# Design review: a minibinder for ribosomal protein L22

Target, 50S ribosomal protein L22 from Candidatus Legionella polyplacis: MEVKVKLKNAPISAQKCKLIVNVIRNKTLSDSINILRFLPKKGARILLKMLESLISNAENNHNIDIDSLKISVIYVNDGIKFKRIVPRAKGRSNKIYKKFCHIVIKASDGGKVN

Starting binder, 70 residues: PPYAKRLILAMNDKQQEMLLILMPEVIKAGGKESPKEIVEKYAGNFSEKDRRDFVIVLEEFQAYLERRNQ

The site on the target combines a helical surface, including L19, V23, D31, N34, I35 and F38, with loop residues K27, L39, P40 and K41. Its hydrophobic side chains lie among mostly positive charges. The binder meets it with helices 1, 2 and 4.

Every structure here is predicted, and every binding outcome is inferred from those models rather than measured. Each variant is built on the current lead, the best design so far, and compared with it.

## 1. M23W

According to the prediction, M23W makes the binder far worse at holding the target. The binder's M23, on helix 2, rests against target I35, F38 and L39. With tryptophan there, the complex cannot be placed reliably. The rigid double ring is probably too bulky for a space that flexible methionine can fit.

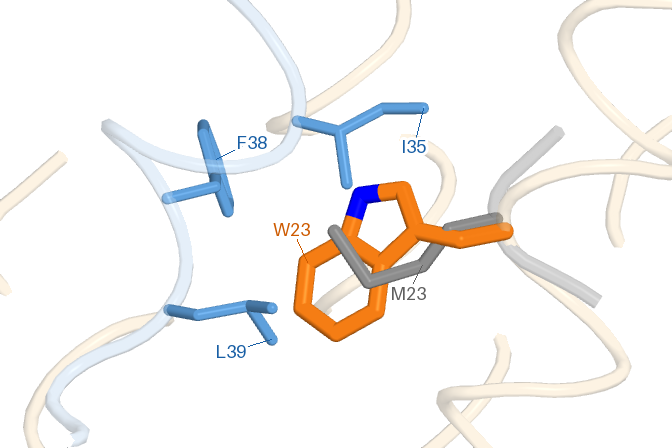
M23W beside target I35, F38 and L39, with the old side chain gray, the new one orange and target residues blue. In every panel, a dashed line is a polar contact in that particular model; the discussion ignores those that don't recur across predictions.

## 2. M23K

Should M23K be made, recognition of the target is expected to deteriorate sharply. Again no dependable binding arrangement emerges. Lysine resembles methionine in length and flexibility, so the likely problem is burying its charge among the same hydrophobic target residues.

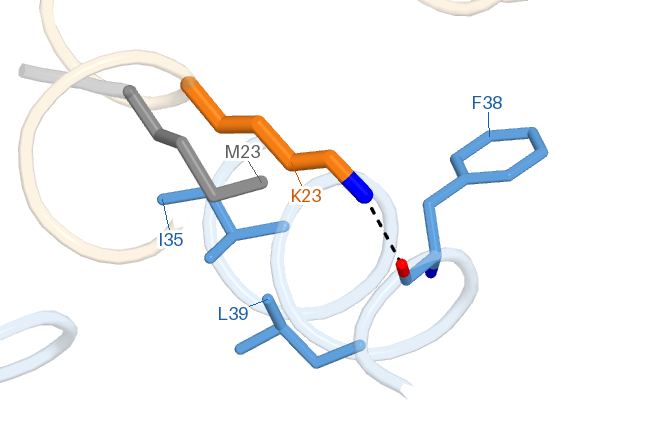
M23K with target I35, F38 and L39.

## 3. I8N

The I8N variant, set against the current lead, is a weaker predicted binder. On binder helix 1, I8 covers target F38 and P40, whereas asparagine keeps no consistent contact. Binder P24 also loses target K27. A small polar amide seems a poor partner for these nonpolar rings.

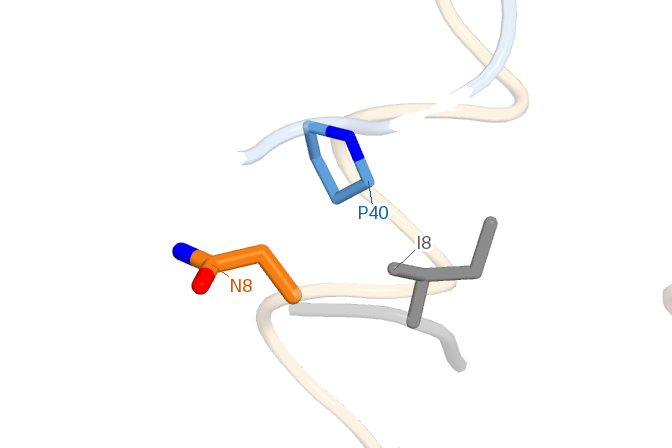
I8N near target P40, with the old binder laid onto the new pose.

## 4. L9K

Predicted affinity after L9K stands about level with that of the current lead. At this helix 1 position, both leucine and lysine touch target P40. Lysine's hydrocarbon stem can plausibly supply the contact while its charge stays in water.

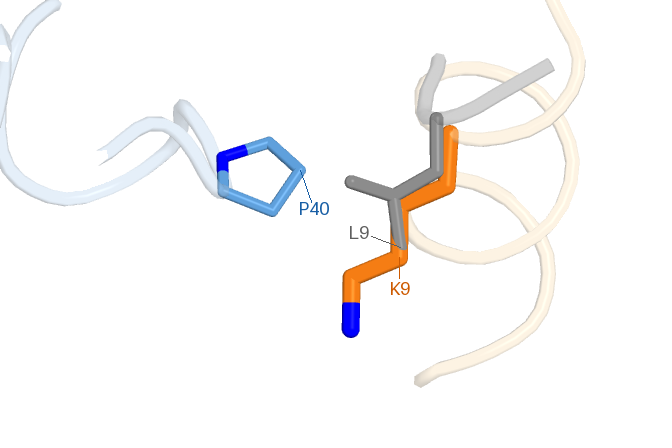
L9K beside target P40.

## 5. L9R

Applied to this binder, L9R is predicted to be roughly neutral for binding. Arginine also preserves the contact with target P40, supporting the idea that binder position 9 is exposed enough to carry a charge.

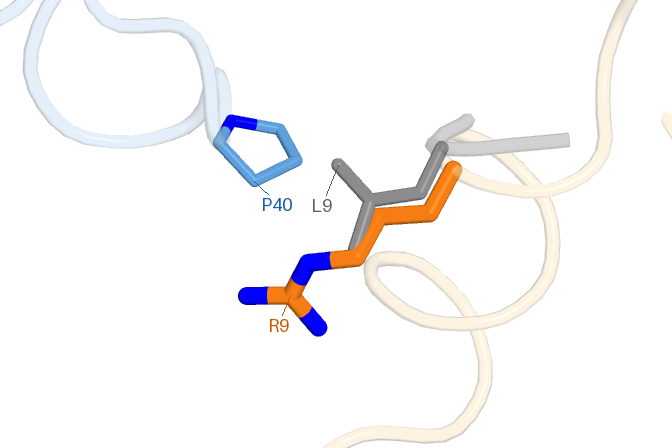
L9R beside target P40.

## 6. Q16M

In the model, Q16M makes the binder better at holding the target. Both the old and new helix 2 side chains lie against target K41, and methionine may better suit the nonpolar stem of that lysine. The gain comes even though binder L20 loses target L39 and binder R68 loses its hydrogen bond to target N34. Q16M is carried forward.

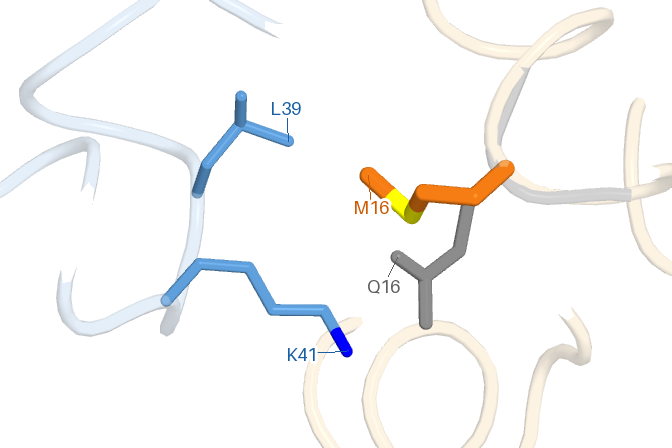
Q16M with target L39 and K41.

## 7. Y64T

With Y64T, recognition of the target is expected to continue essentially unaltered. Y64, on binder helix 4, touches target N34 and F38, while threonine keeps only F38. The large ring and its contact with N34 appear dispensable here.

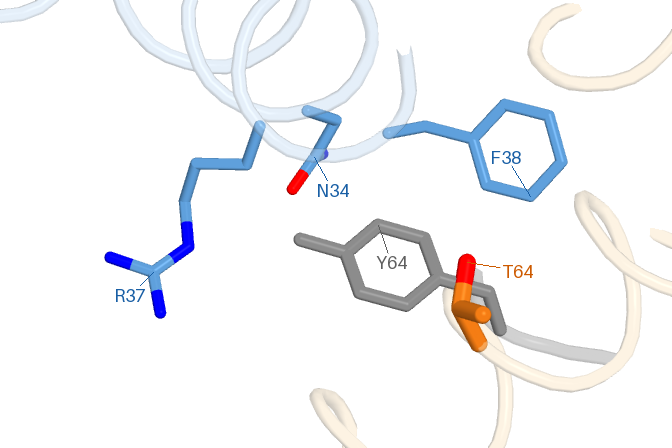
Y64T with target N34, R37 and F38.

## 8. L20Q

Against the current lead, the L20Q variant is modelled as a weaker binder. L20, on binder helix 2, sits against target L19 and V23. Glutamine keeps both contacts and adds a hydrogen bond to the backbone of L19. That bond probably fails to repay the cost of stripping water from an amide on a hydrophobic patch.

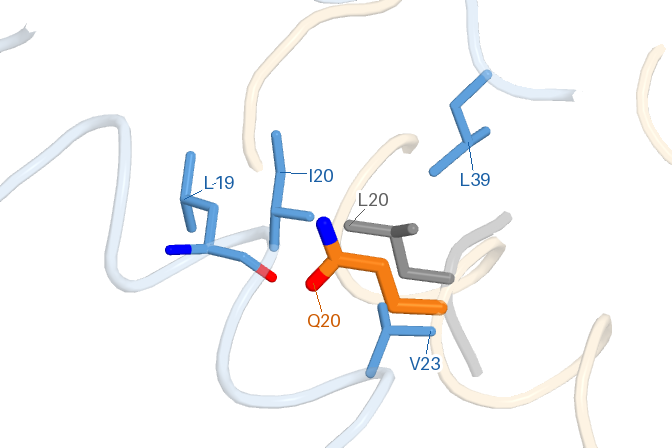
L20Q with target L19, I20, V23 and L39.

## 9. E17H

Computed affinity after E17H is about level with the current lead's. E17, on binder helix 2, leans on target L19, and histidine makes no lasting contact. The lost contact seems to contribute little.

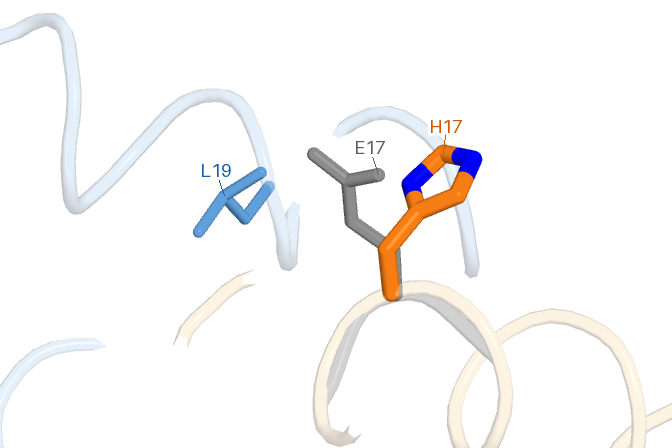
E17H near target L19.

## 10. I27Y

I27Y is predicted to be detrimental to binding. From helix 2, binder I27 reaches target D31 and I35, but tyrosine retains only D31. The long, flat ring apparently cannot reproduce the compact hydrophobic fit against I35.

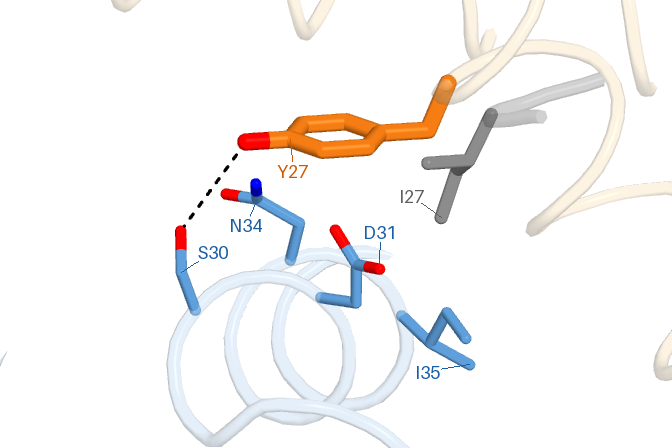
I27Y with target S30, D31, N34 and I35.

## 11. I8V, E60Q and R68G

Together, I8V, E60Q and R68G are predicted to make the binder worse at holding the target. The shorter valine keeps target P40 but misses F38. On helix 4, Q60 touches target F38 as E60 did, while G68 removes a positive charge near target R37 and makes no stable contact. Binder P24 also loses target I35. Thinner hydrophobic coverage or glycine's tendency to loosen helices could be responsible, but the edits cannot be separated.

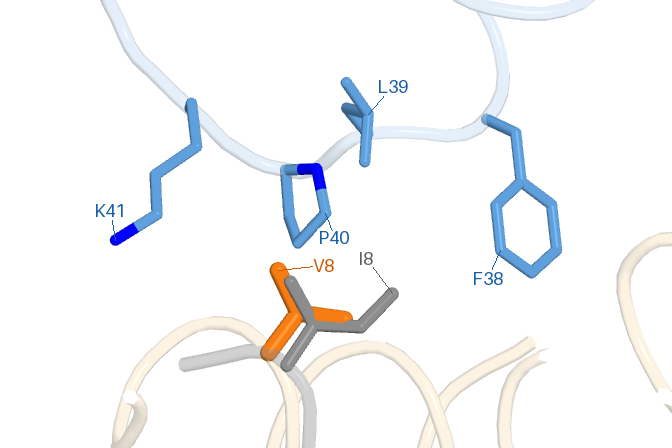
I8V with target F38, L39, P40 and K41.

## 12. I8W, I27H and L65N

Should I8W, I27H and L65N be made, predicted recognition deteriorates severely. The original binder residues touch target F38 and P40, D31 and I35, and N34, respectively. The variant has no trustworthy modelled complex. Added bulk on helix 1 and added polarity on helices 2 and 4 are all possible causes.

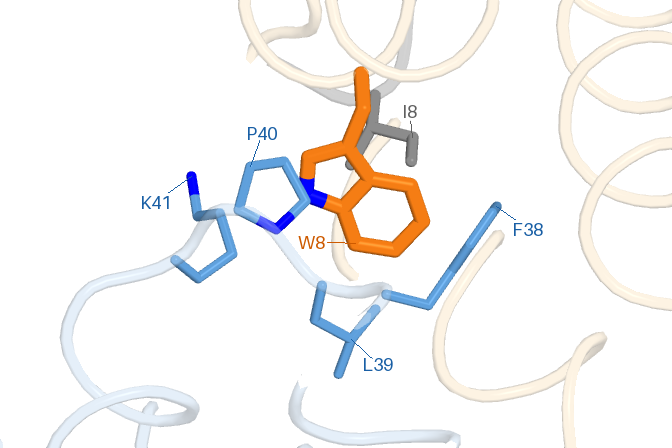
I8W with target F38, L39, P40 and K41.

## 13. I8V, F61L and Y64L

The variant with I8V, F61L and Y64L is a much weaker predicted binder than the current lead. Binder positions 8, 61 and 64 all give up target F38. V8 keeps target P40 and L64 keeps N34, while L61, on helix 4, only grazes I35.

Elsewhere, binder M23 trades target I35 for V23, I27 gains target K27 and L65 gains target D31, while K5 and P24 lose target P40 and K27, respectively. This suggests that the binder shifts once F38 is uncovered, though no single edit can be blamed.

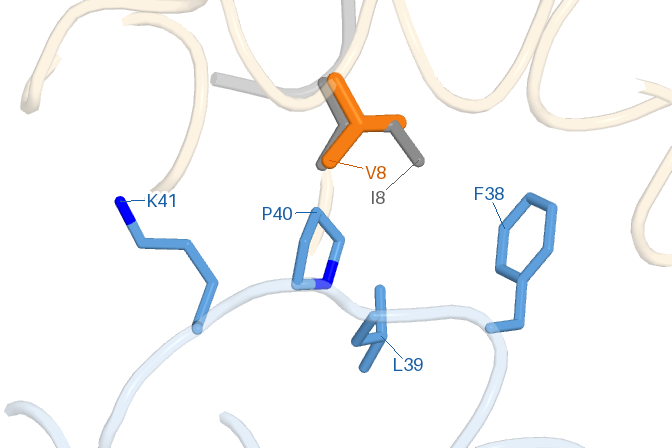
I8V in this variant, with target F38, L39, P40 and K41.

## 14. P24M

Predicted affinity after P24M stands far above that of the current lead. Methionine touches the same target residues as proline: V23, K27 and I35. Binder D13 gains target L19 as E17 loses it, but the contacts alone do not explain so large a change. Methionine may fill the space better, and it restores a backbone hydrogen-bond donor that could steady helix 2. P24M joins the current lead.

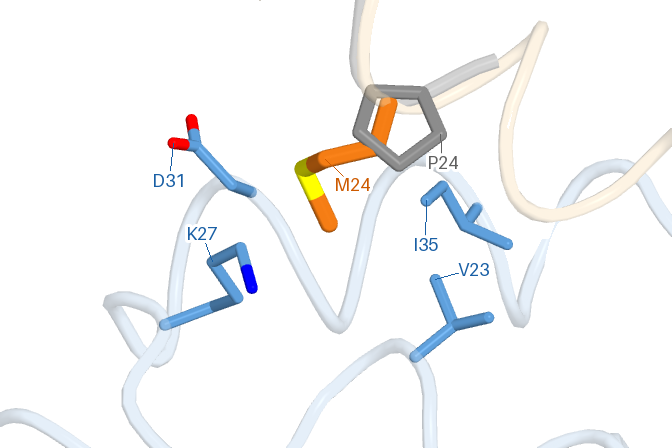
P24M with target V23, K27, D31 and I35.

## 15. M23V

Applied to this binder, M23V is expected to be detrimental to binding. Valine keeps target I35 but loses F38 and L39, and binder I8 loses L39 too. Alongside the tryptophan and lysine results, this suggests that binder position 23 needs reach, flexibility and a nonpolar character together.

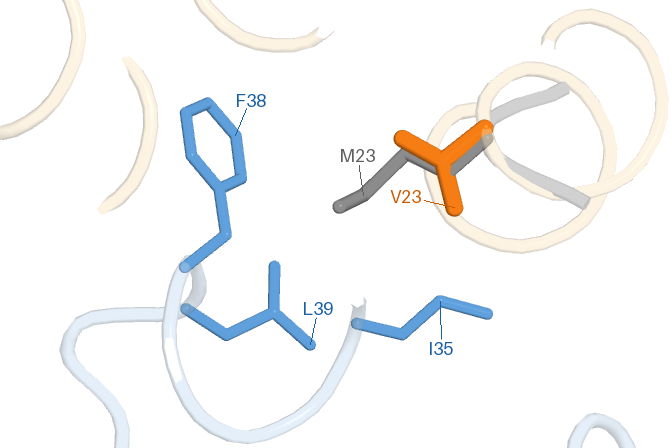
M23V with target I35, F38 and L39.

## 16. L65I

According to the prediction, L65I makes the binder no better or worse at holding the target. On helix 4, isoleucine drops leucine's contact with target N34. Binder Y64 also loses N34, while R68 comes against target R37. These contacts appear to be secondary.

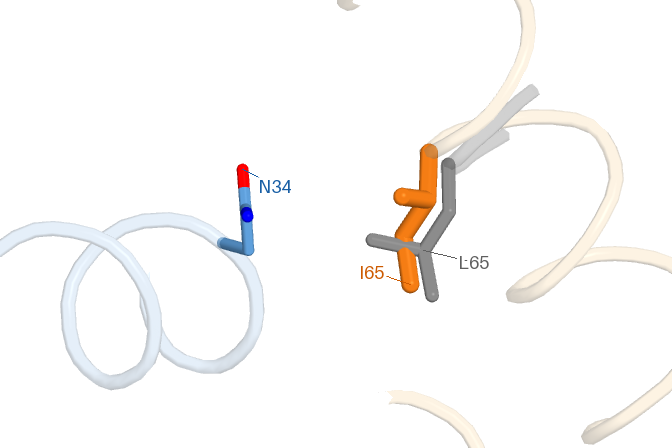
L65I near target N34.

## 17. F61Y

With F61Y, modelled recognition of the target continues much as before. Tyrosine preserves binder F61's contacts with target N34, I35 and F38, and adds hydrogen bonding to the backbone of N34 and I35. Binder E60 loses target F38. The shared ring probably does the work, with the hydroxyl's bonds roughly offsetting the cost of its burial.

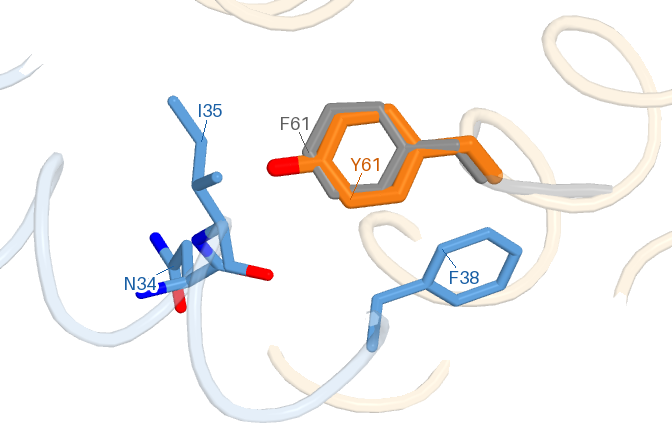
F61Y with target N34, I35 and F38.

## 18. L9R, K28E and R68Q

The variant with L9R, K28E and R68Q is a stronger predicted binder than the current lead. R9 stays against target P40. On helix 2, K28 had no regular partner, but E28 forms a salt bridge with target K27. Q68 gives up a hydrogen bond, present in the current lead, and only brushes target N34, yet it removes a like charge near target R37. Binder M24 also gains target D31.

Better charge matching is a plausible explanation, since L9R alone was neutral earlier, but neither K28E nor R68Q is tested separately. All three edits are carried forward.

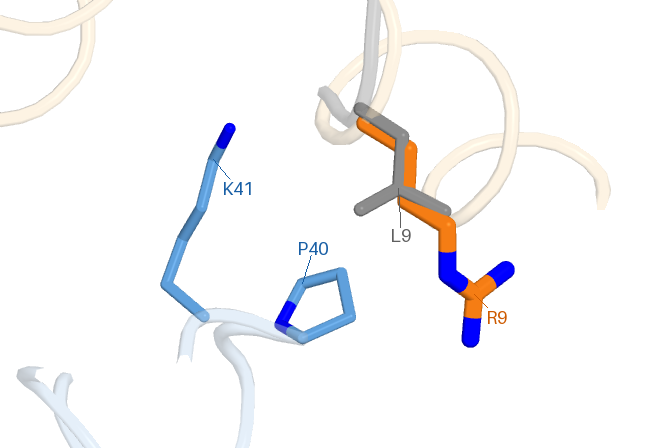
L9R in this variant, with target P40 and K41.

## 19. A4G, M16S and E60P

After A4G, M16S and E60P, predicted affinity falls below that of the current lead. G4, on helix 1, loses alanine's faint contact with target F38, and P60 remains as marginal there as E60. S16 scarcely reaches target K41. Binder D13 loses its salt bridge to target K16 and F61 loses target N34, although L20 regains target L39. The shorter side chain at 16 and two helix-disfavoring residues could each contribute.

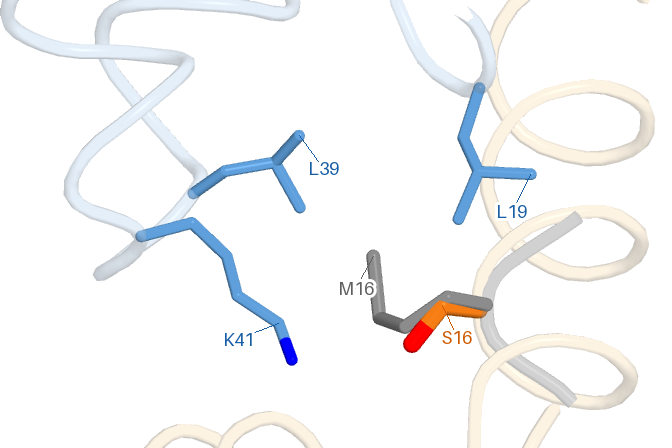
M16S with target L19, L39 and K41.

## The final design

The best design is variant 18, carrying L9R, Q16M, P24M, K28E and R68Q. It has a confidently modelled interface and is predicted to bind far better than the start.

Final binder: PPYAKRLIRAMNDKQMEMLLILMMEVIEAGGKESPKEIVEKYAGNFSEKDRRDFVIVLEEFQAYLERQNQ

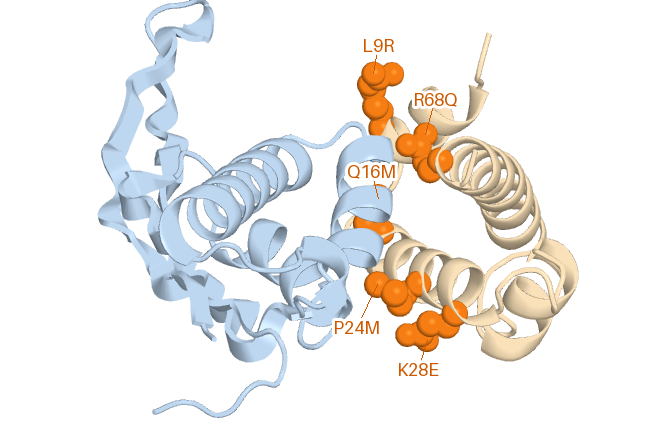
The final complex, with the target pale blue, the binder pale orange and side chains that differ from the start as orange spheres.

## What this target wants

The predictions favor well-fitted hydrophobic coverage of target I35, F38 and their neighbors. On the binder, that means methionine at 23 and 24, isoleucine at 8 and 27, and leucine at 20. Methionine is also favored at 16, against target K41, and position 61 accepts either phenylalanine or tyrosine.

Around this core, the best model pairs binder D13 and E28 with target K16 and K27, and has a neutral residue at 68, although these features are not tested individually. Binder positions 9, 17, 64 and 65 tolerate the single edits tried.

The predictions argue against bulk, charge or a short side chain at binder position 23, polar amides at 8 or 20, tyrosine at 27, proline at 24, and combinations that uncover target F38. In these models, an added hydrogen bond is no substitute for a good hydrophobic fit.